Interviewer: The binder covers a patch on bacterial dCTP deaminase formed mostly by loops, helices and a strand near the N-terminus. The target sequence is: MIKGDFLERLGKDGPTGLWIDPLLDERQIGEVTIDLRLGYDFLVSIVTRRPFIGIARDDERFRSIASYFQPTRRELGERFILYPDQVVLATTLEYVALPSDCYADILTRSSYTRLGITVSTMVQPGFRGCFSVELFNHGNNPIELVVGAKMFQMRLTKLVDQLKYGGLERKYFGNVRPTPSRAADDGDLPRLASLSNVDRRE

The binder is a nanobody, numbered sequentially rather than by an antibody scheme, and starts as: ELQLVESGGGLVQAGGSLTVSCAASGFTFSDHQMHWSRQAPGKERELVATISTVGVALYADTVKGRFTISRDNAKNTLYLQMNSLKPEDTAMYYCARRSREDGGQSYWGQGTQVTVSG

The two are predicted to dock like this:
Amino acid sequence: MIKGDFLERLGKDGPTGLWIDPLLDERQIGEVTIDLRLGYDFLVSIVTRRPFIGIARDDERFRSIASYFQPTRRELGERFILYPDQVVLATTLEYVALPSDCYADILTRSSYTRLGITVSTMVQPGFRGCFSVELFNHGNNPIELVVGAKMFQMRLTKLVDQLKYGGLERKYFGNVRPTPSRAADDGDLPRLASLSNVDRRE
Amino acid sequence: ELQLVESGGGLVQAGGSLTVSCAASGFTFSDHQMHWSRQAPGKERELVATISTVGVALYADTVKGRFTISRDNAKNTLYLQMNSLKPEDTAMYYCARRSREDGGQSYWGQGTQVTVSG
């Protein structure tokens, strides 16, 4: 999709419209992408004293995956240091309502990619919320981030047919703050253990 | 009760200027993104300009450089200054507030007619 498509959709009612709030600079709407800003809320991974983070719920001593993250908040213009080898969950500043006929890819803007920071997230059609992003510093130096800086870019891709989004539960639908991994909530994990137990009893 | 009332439309010659305005009531005006749309006879409604809560403006390519959207949060009023008007700008002009809930429905005013002759 290109700039004319973005502008048309920003004024369009109904499920195929695009909503972005706040839009702090008109230059965020680019020719082929839309720039998005670093939000207020962070989940900072912490080093566990356990041997690993368990994702299966079959251990009596199971701990929620959220317990391995420490929430931190910064205000607009404040600084956040992203250290090498640290996983940080963040959000965009903007609340975005995607058209029901488009999905989005969220990428790091090249100025941050060149410092060794990467983000790559796909967002389903019709999503409403602040996008959660996974920040990782692949470089050797700590990097100072600024809340509200244009750190991300969004590319919209139109579907051939409109997908009816909703009616089914989604793990991250409607979120405005970063959400820890819900890998432990995957219904297939207990099924896998059950399939192993279906083997010969004798 | 939420209301949007447009005014200031009229007949103007090509090359002329006109300002339309929208009086808003029944909601916290300063907390909402506002926009102008227009609908010519036999055509779909199209975005003209949008303005954020902090005054950042976006324009359709067909009006950029000629039209200016602005807001006065103290008066709960939205404006559209239209310069260098063309016959193609003839349309009903609507003020709108767009809600992010319920599929992005907009609240529309009744519109004000702008007719560009010549």
């Amino acid at each position: 999709m290109i700039k004319g498509d973005f502008l048309e959709r920003l004024g369009k009612d109904g499920p195929t419209g695009l909503w972005i709030d706040p839009l702090l600079d008109e230059r965020q709407i680019g020719e082929v992408t839309i720039d998005l800003r670093l939000g207020y809320d962070f989940l900072v991974s912490i080093v566990t004293r356990r041997p690993f983070i368990g994702i299966a719920r079959d251990d009596e001593r199971f701990r929620s995956i959220a317990s391995y993250f420490q929430p931190t908040r910064r205000e607009l213009g404040e600084r956040f240091i992203l250290y090498p080898d640290q996983v940080v969950l963040a959000t965009t500043l903007e609340y975005v309502a995607l058209p029901s006929d488009c999905y989005a890819d969220i990428l790091t803007r090249s100025s941050y990619t060149r410092l060794g920071i990467t983000v790559s997230t796909m967002v389903q059609p019709g999503f409403r919320g602040c996008f959660s992003v996974e920040l990782f510093n692949h470089g050797n130096n700590p990097i100072e981030l600024v809340v509200g800086a244009k750190m991300f870019q969004m590319r919209l891709t139109k579907l051939v047919d409109q997908l009816k989004y909703g009616g089914l539960e989604r793990k991250y639908f409607g979120n405005v703050r970063p959400t820890p991994s819900r890998a432990a909530d995957d219904g297939d994990l207990p099924r896998l253990a059950s399939l192993s137990n279906v083997d010969r009893r004798e | 009760e939420l209301q949007l009332v447009e005014s200031g439309g009229g007949l103007v010659q090509a090359g002329g200027s006109l300002t339309v305005s929208c009086a808003a009531s029944g909601f916290t005006f300063s907390d909402h993104q506002m926009h102008w749309s227009r609908q010519a006879p036999g055509k779909e409604r199209e975005l003209v300009a949008t303005i954020s809560t902090v005054g950042v403006a976006l324009y359709a390519d067909t009006v950029k450089g000629r039209f200016t959207i602005s807001r006065d949060n103290a008066k709960n009023t939205l404006y559209l200054q239209m310069n260098s008007l063309k016959p193609e700008d003839t349309a009903m002009y609507y003020c709108a507030r767009r809600s992010r809930e319920d599929g992005g429905q907009s609240y529309w005013g009744q519109g004000t007619q702008v007719t560009v002759s010549g």

How do they meet?

Designer: Every structure and binding change here is a computed prediction, with no laboratory measurement behind it. The binder's CDR2 loop lies over the target from Leu23 to Ile29, while CDR3 reaches target Trp19 and the loop before it.

Interviewer: Each mutant is built on, and compared with, the best binder so far, our reference. Would R98D strengthen its grip?

Designer: No, it weakens the predicted grip. Binder Arg98, in CDR3, hydrogen-bonds to the backbone of target Leu10, Lys12 and Leu18 and rests against Trp19. The mutant has no reliable placement, probably because aspartate is too short and cannot donate those bonds.

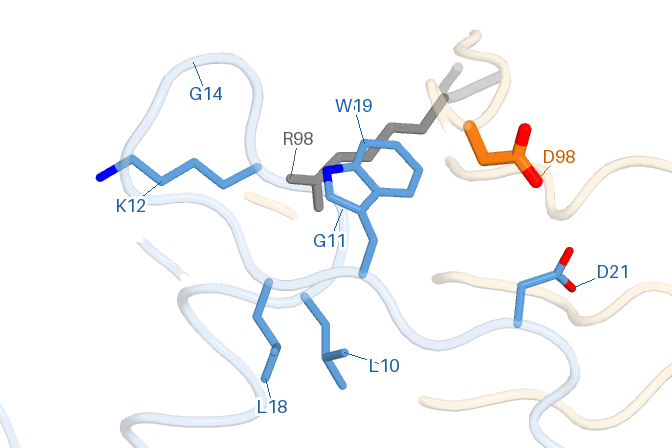
R98D, with the old side chain gray, the new one orange, and target residues, including Leu10, Lys12 and Leu18, blue. Throughout, dashed lines are the polar contacts of just the one model drawn; the description keeps to bonds found in a majority of the models.

Interviewer: Is Q33W expected to enhance or reduce affinity?

Designer: Expected to do neither, so the reference stands. Binder Gln33, in CDR1, only grazes target Trp19 and Ile20. Tryptophan packs against both, plus Leu10 and Leu23, and binder Thr53 gains a hydrogen bond to target Asp21. The contacts don't explain why this brings no benefit.

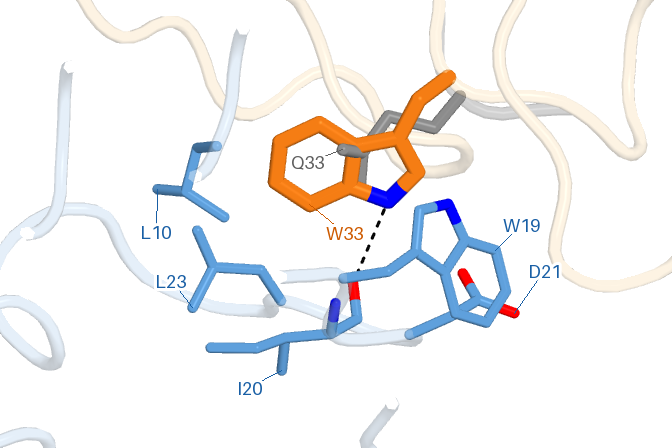
Q33W beside target Leu10, Trp19, Ile20 and Leu23.

Interviewer: Any binding penalty from G104I?

Designer: None; it's a large predicted bonus, and this becomes the reference. Binder Gly104, in CDR3, hardly reaches target Asp13 and Arg128. Isoleucine settles against target Asp13, Gly17, Leu18 and Trp19, with a backbone-to-backbone hydrogen bond to Gly14. Its branched hydrocarbon plausibly fills space that glycine leaves empty. Elsewhere, binder Gln33 gains a bond to target Ile20's backbone, binder Arg98 meets target Gly11, and binder Trp108 lets go of target Asp13.

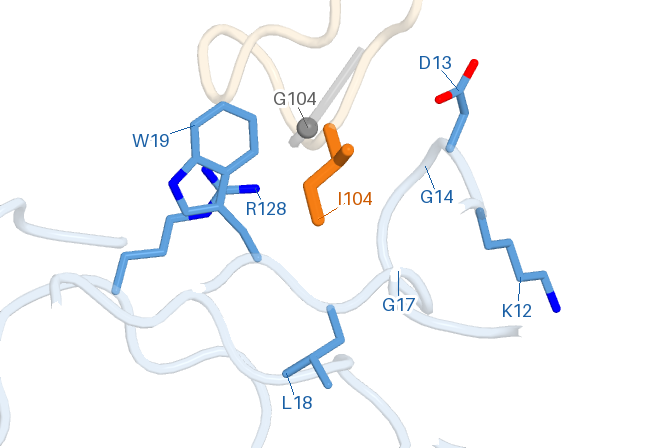
G104I among target Asp13, Gly14, Gly17, Leu18 and Trp19.

Interviewer: Weaker or stronger: the binder with S106F?

Designer: Far weaker, as modelled. Binder Ser106, in CDR3, hydrogen-bonds to target Asp13 through both backbone and side chain. Phenylalanine removes the hydroxyl and puts a bulky ring beside a charge, which may be why no convincing complex emerges.

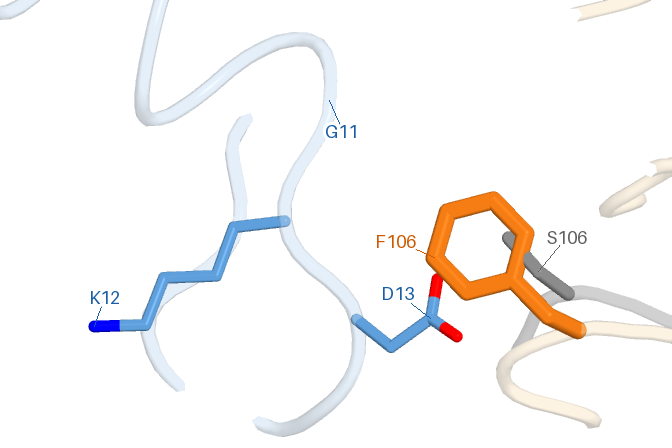
S106F laid onto the earlier design's pose, near target Gly11, Lys12 and Asp13.

Interviewer: Would R98S tighten the binder's hold?

Designer: No, it greatly loosens the predicted hold and leaves the placement uncertain. Serine can donate a hydrogen bond, but presumably lacks the reach that lets binder Arg98 bridge the backbone of target Leu10, Lys12 and Leu18.

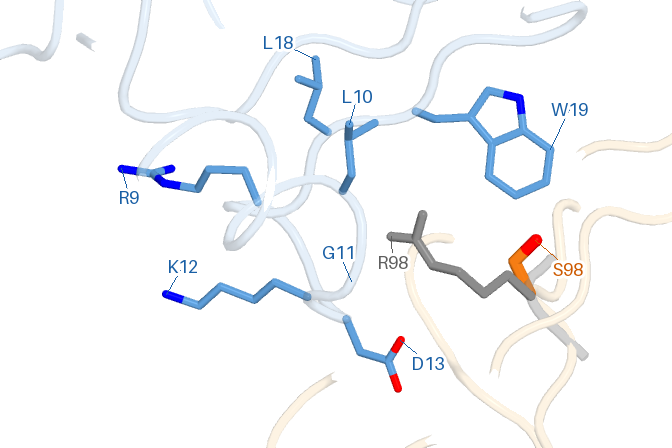
R98S overlaid on the earlier design's pose, with target Leu10, Lys12, Leu18 and Trp19.

Interviewer: Should we expect R98W to raise or lower affinity?

Designer: Expect it to lower affinity sharply. This mutant has no dependable pose either. Tryptophan offers bulk, but its rigid ring seems a poor replacement for arginine's flexible, positively charged fan of donors against the target backbone.

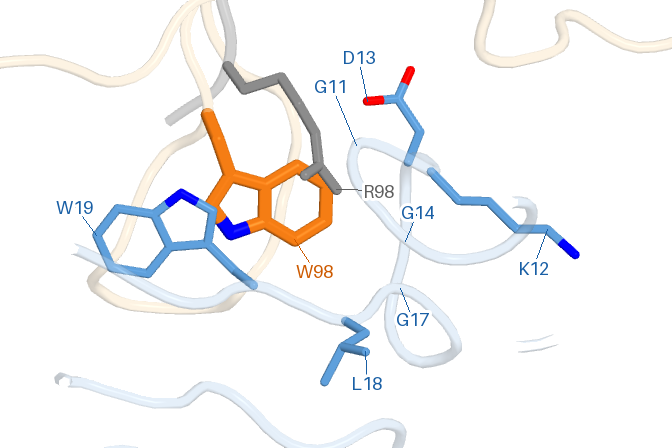
R98W near target Gly11, Lys12, Leu18 and Trp19.

Interviewer: Does S99Q cost any binding?

Designer: No cost is predicted, and no bonus either, so serine stays. At this CDR3 position both serine and glutamine merely brush target Trp19, and the added length finds nothing more to hold.

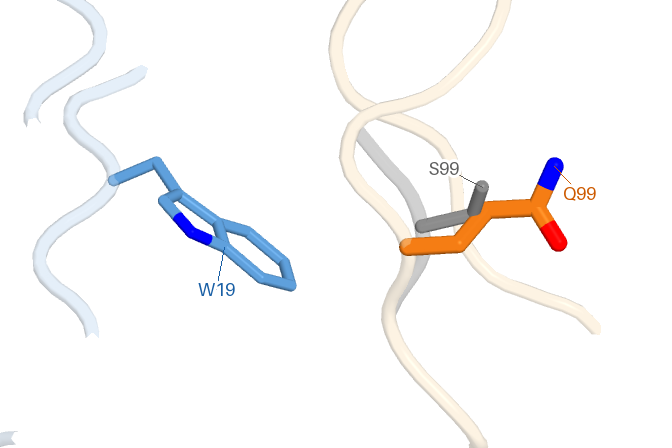
S99Q next to target Trp19.

Interviewer: Weaker or stronger with Q105H?

Designer: Much weaker in the prediction. Binder Gln105, in CDR3, has only glancing contact with target Asp13, yet the histidine mutant cannot be placed with confidence. The contacts don't account for that.

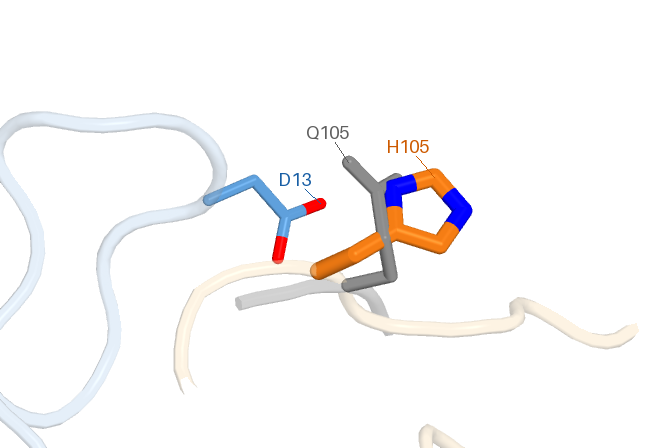
Q105H next to target Asp13.

Interviewer: Would R100L and Q105K together strengthen the grip?

Designer: Yes, they strengthen predicted binding, and both enter the reference. In CDR3, binder Leu100 keeps arginine's packing against target Trp19 and Tyr95, though a backbone hydrogen bond to target Arg128 goes. Binder Lys105, like glutamine, just skims target Asp13. Leucine may suit the aromatic patch, and lysine the nearby negative charge, but neither can be credited alone.

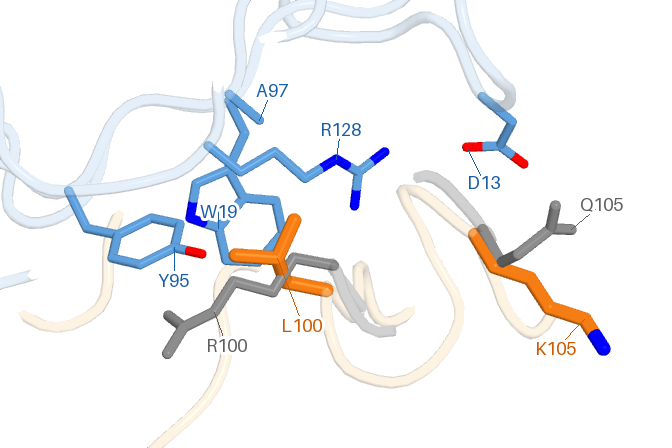
R100L and Q105K with target Asp13, Trp19, Tyr95 and Arg128.

Interviewer: Is I104G expected to be affinity-enhancing or affinity-reducing?

Designer: Expected to be strongly reducing. Returning to glycine gives up the packing against target Gly17, Leu18 and Trp19 and the backbone bond to Gly14, leaving only faint contacts. Binder Trp108 regains target Asp13, apparently without making up the loss, so isoleucine stays.

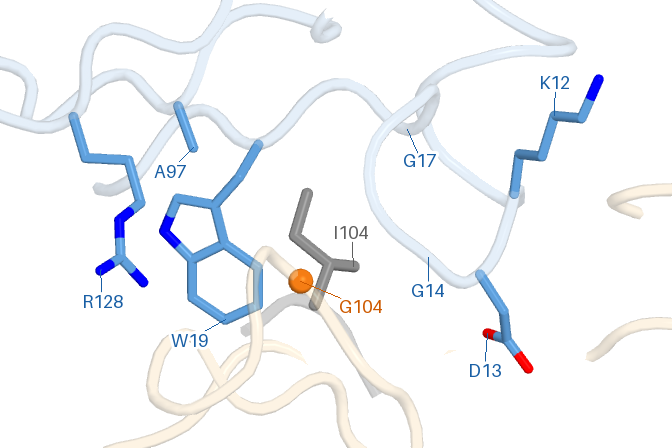
I104G beside target Asp13, Gly14, Gly17 and Trp19.

Interviewer: Any penalty from L58Q?

Designer: Yes, a heavy predicted penalty. Binder Leu58, in CDR2, nestles against target Leu7, Leu23, Glu26 and Ile29, whereas the mutant finds no clear binding position. A polar amide probably fits this largely greasy surface poorly.

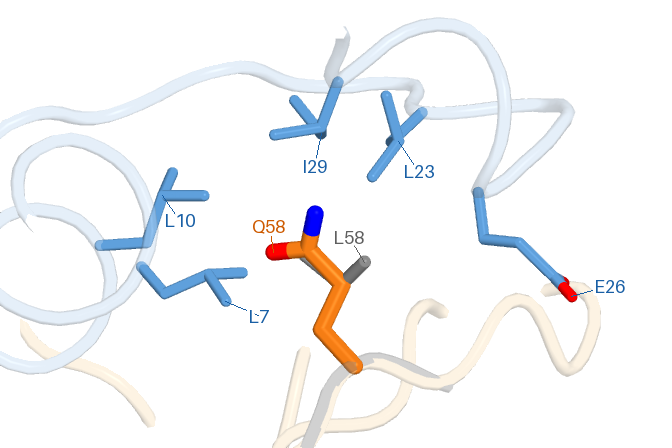
L58Q laid onto the earlier design's pose, among target Leu7, Leu23, Glu26 and Ile29.

Interviewer: Weaker or stronger: the binder with L58W and S99I?

Designer: Predicted to be far weaker, with no trustworthy pose. Tryptophan might overcrowd the site around target Leu7 and Leu23. But isoleucine, replacing a serine at the edge of target Trp19, might disturb CDR3, and the effects cannot be separated.

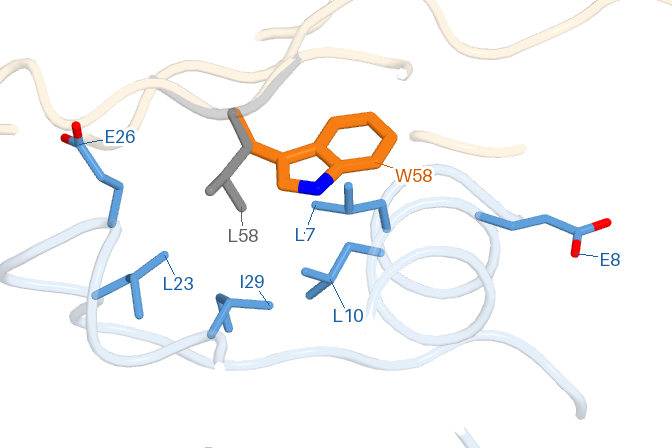
L58W superimposed on the earlier design's pose, with target Leu7, Leu23, Glu26 and Ile29.

Interviewer: Would D31T with L100Y improve the hold?

Designer: No, the modelled hold is much weaker, and the binder's position becomes unclear. Binder Asp31, in CDR1, has no consistent target contact, while binder Leu100 lies against target Trp19 and Tyr95. Tyrosine could be too bulky there, though either substitution may be responsible.

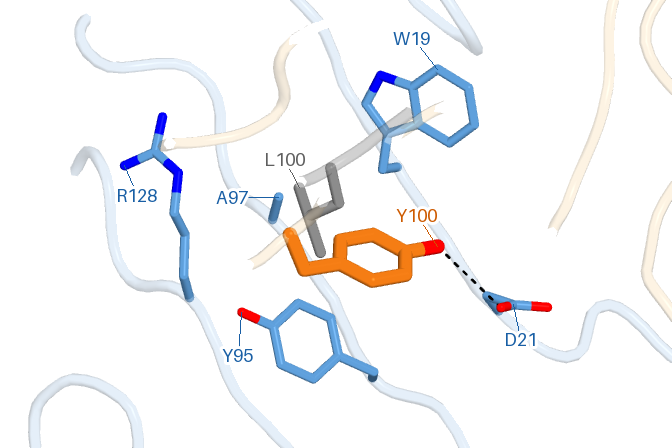
L100Y near target Trp19, Tyr95, Ala97 and Arg128.

Interviewer: Is L100D expected to increase or decrease affinity?

Designer: Expected to decrease it greatly. No well-defined complex is predicted. Aspartate brings a short, charged side chain to target Trp19 and Tyr95, and likely lacks the nonpolar surface that both leucine and arginine's stem offer those rings.

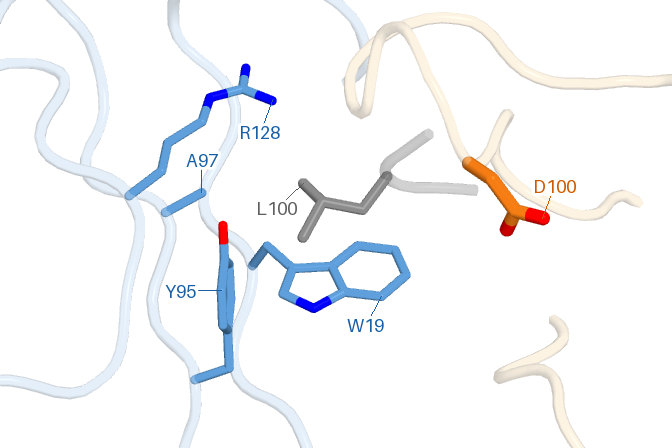
L100D laid onto the earlier design's pose, facing target Trp19 and Tyr95.

Interviewer: Any binding penalty from S52W?

Designer: None; it's a predicted bonus, and the reference takes it on. Binder Ser52, in CDR2, hydrogen-bonds to the backbone of target Leu23. Tryptophan bonds to the backbone of target Ile20 instead and packs against Leu10 and Leu23, so it seems to serve as both donor and hydrophobic cover. Binder Leu100 also reaches target Ala97, and the backbones of binder Glu101 and Asp102 bond to target Arg128.

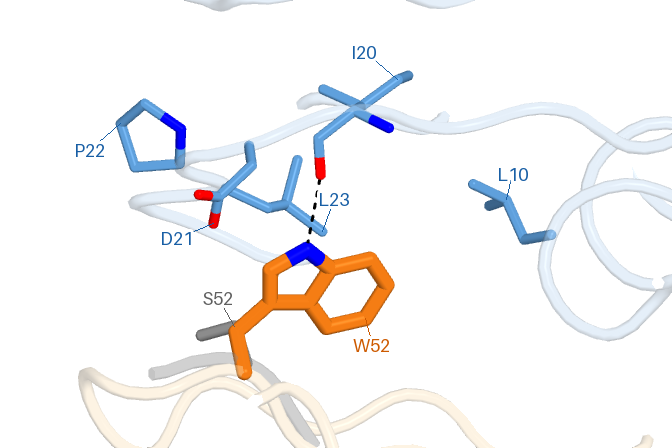
S52W among target Leu10, Ile20 and Leu23.

Interviewer: Weaker or stronger with I104Y?

Designer: Weaker, by prediction. Tyrosine keeps the backbone bond to target Gly14 and reaches Pro15, Ala97 and Arg128, but loses isoleucine's contact with Leu18 and Trp19. Binder Gly103 gains a backbone bond to target Gly14, while binder Leu100 leaves target Ala97 and binder Glu101 and Asp102 release target Arg128. The larger ring may displace its own loop.

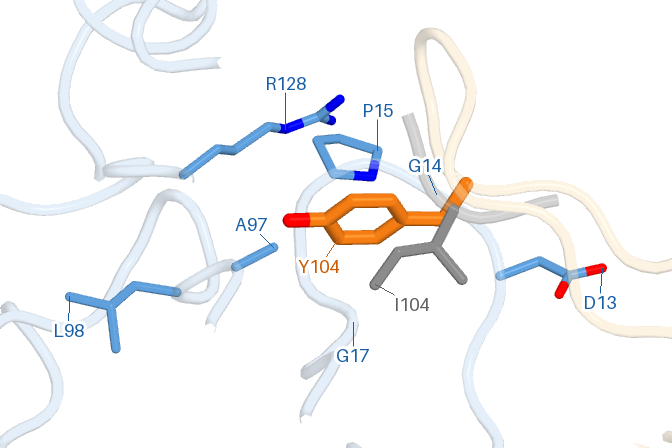
I104Y beside target Gly14, Pro15, Ala97 and Arg128.

Interviewer: Would D102E strengthen the grip?

Designer: No, predicted binding stays roughly where it is, and the reference keeps aspartate. Either residue at this CDR3 position bonds to target Arg128 through its backbone, which probably explains why a longer side chain matters little.

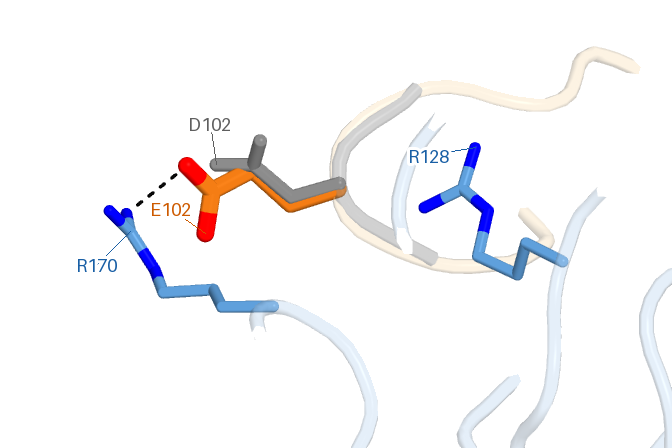
D102E with target Arg128 and Arg170.

Interviewer: Is I104H expected to enhance or reduce affinity?

Designer: Expected to reduce it. Histidine keeps the backbone bond to target Gly14 and adds a side-chain bond there, but no longer packs against Asp13, Leu18 or Trp19. Binder Val54 also loses target Leu24, and binder Asp102 its bond to target Arg128. As with glycine and tyrosine, missing target Leu18 and Trp19 appears costly.

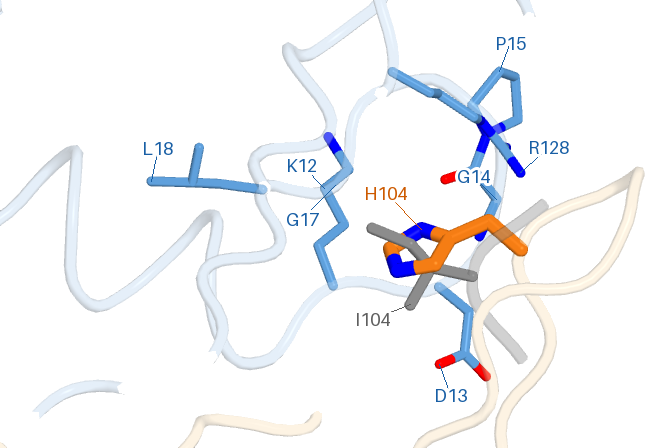
I104H near target Gly14, Gly17 and Leu18.

Interviewer: Which design comes out best overall?

Designer: The one carrying S52W, R100L, G104I and Q105K. It is predicted to bind far better than the start, with a confidently modelled interface. Its sequence is: ELQLVESGGGLVQAGGSLTVSCAASGFTFSDHQMHWSRQAPGKERELVATIWTVGVALYADTVKGRFTISRDNAKNTLYLQMNSLKPEDTAMYYCARRSLEDGIKSYWGQGTQVTVSG

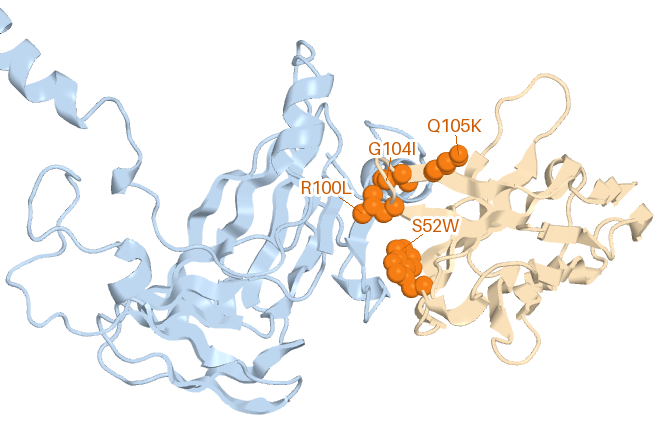
The whole final complex, with the target pale blue, the binder pale orange and the side chains that differ from the start as orange spheres.

Interviewer: So what does this target want from a binder?

Designer: The predictions favor hydrogen bonds to its exposed backbone, surrounded by well-fitted nonpolar packing. In the binder's CDR3, that means Arg98 reaching the backbone of target Leu10, Lys12 and Leu18, and small, polar Ser106 facing target Asp13. Aliphatic side chains suit the area around target Trp19: binder Ile104 most clearly, and Leu100, though its gain comes paired with Lys105. In CDR2, they favor binder Trp52 over target Leu10 and Leu23, and binder Leu58 against target Leu7 and Glu26.

On the binder, they argue against replacing Arg98, putting an acid at 100 or an amide at 58, leaving 104 as glycine, or placing rings at 104 through 106. Extra contact alone is no guarantee: tryptophan touches much the same target residues from binder positions 33 and 52, yet improves predicted binding only at 52.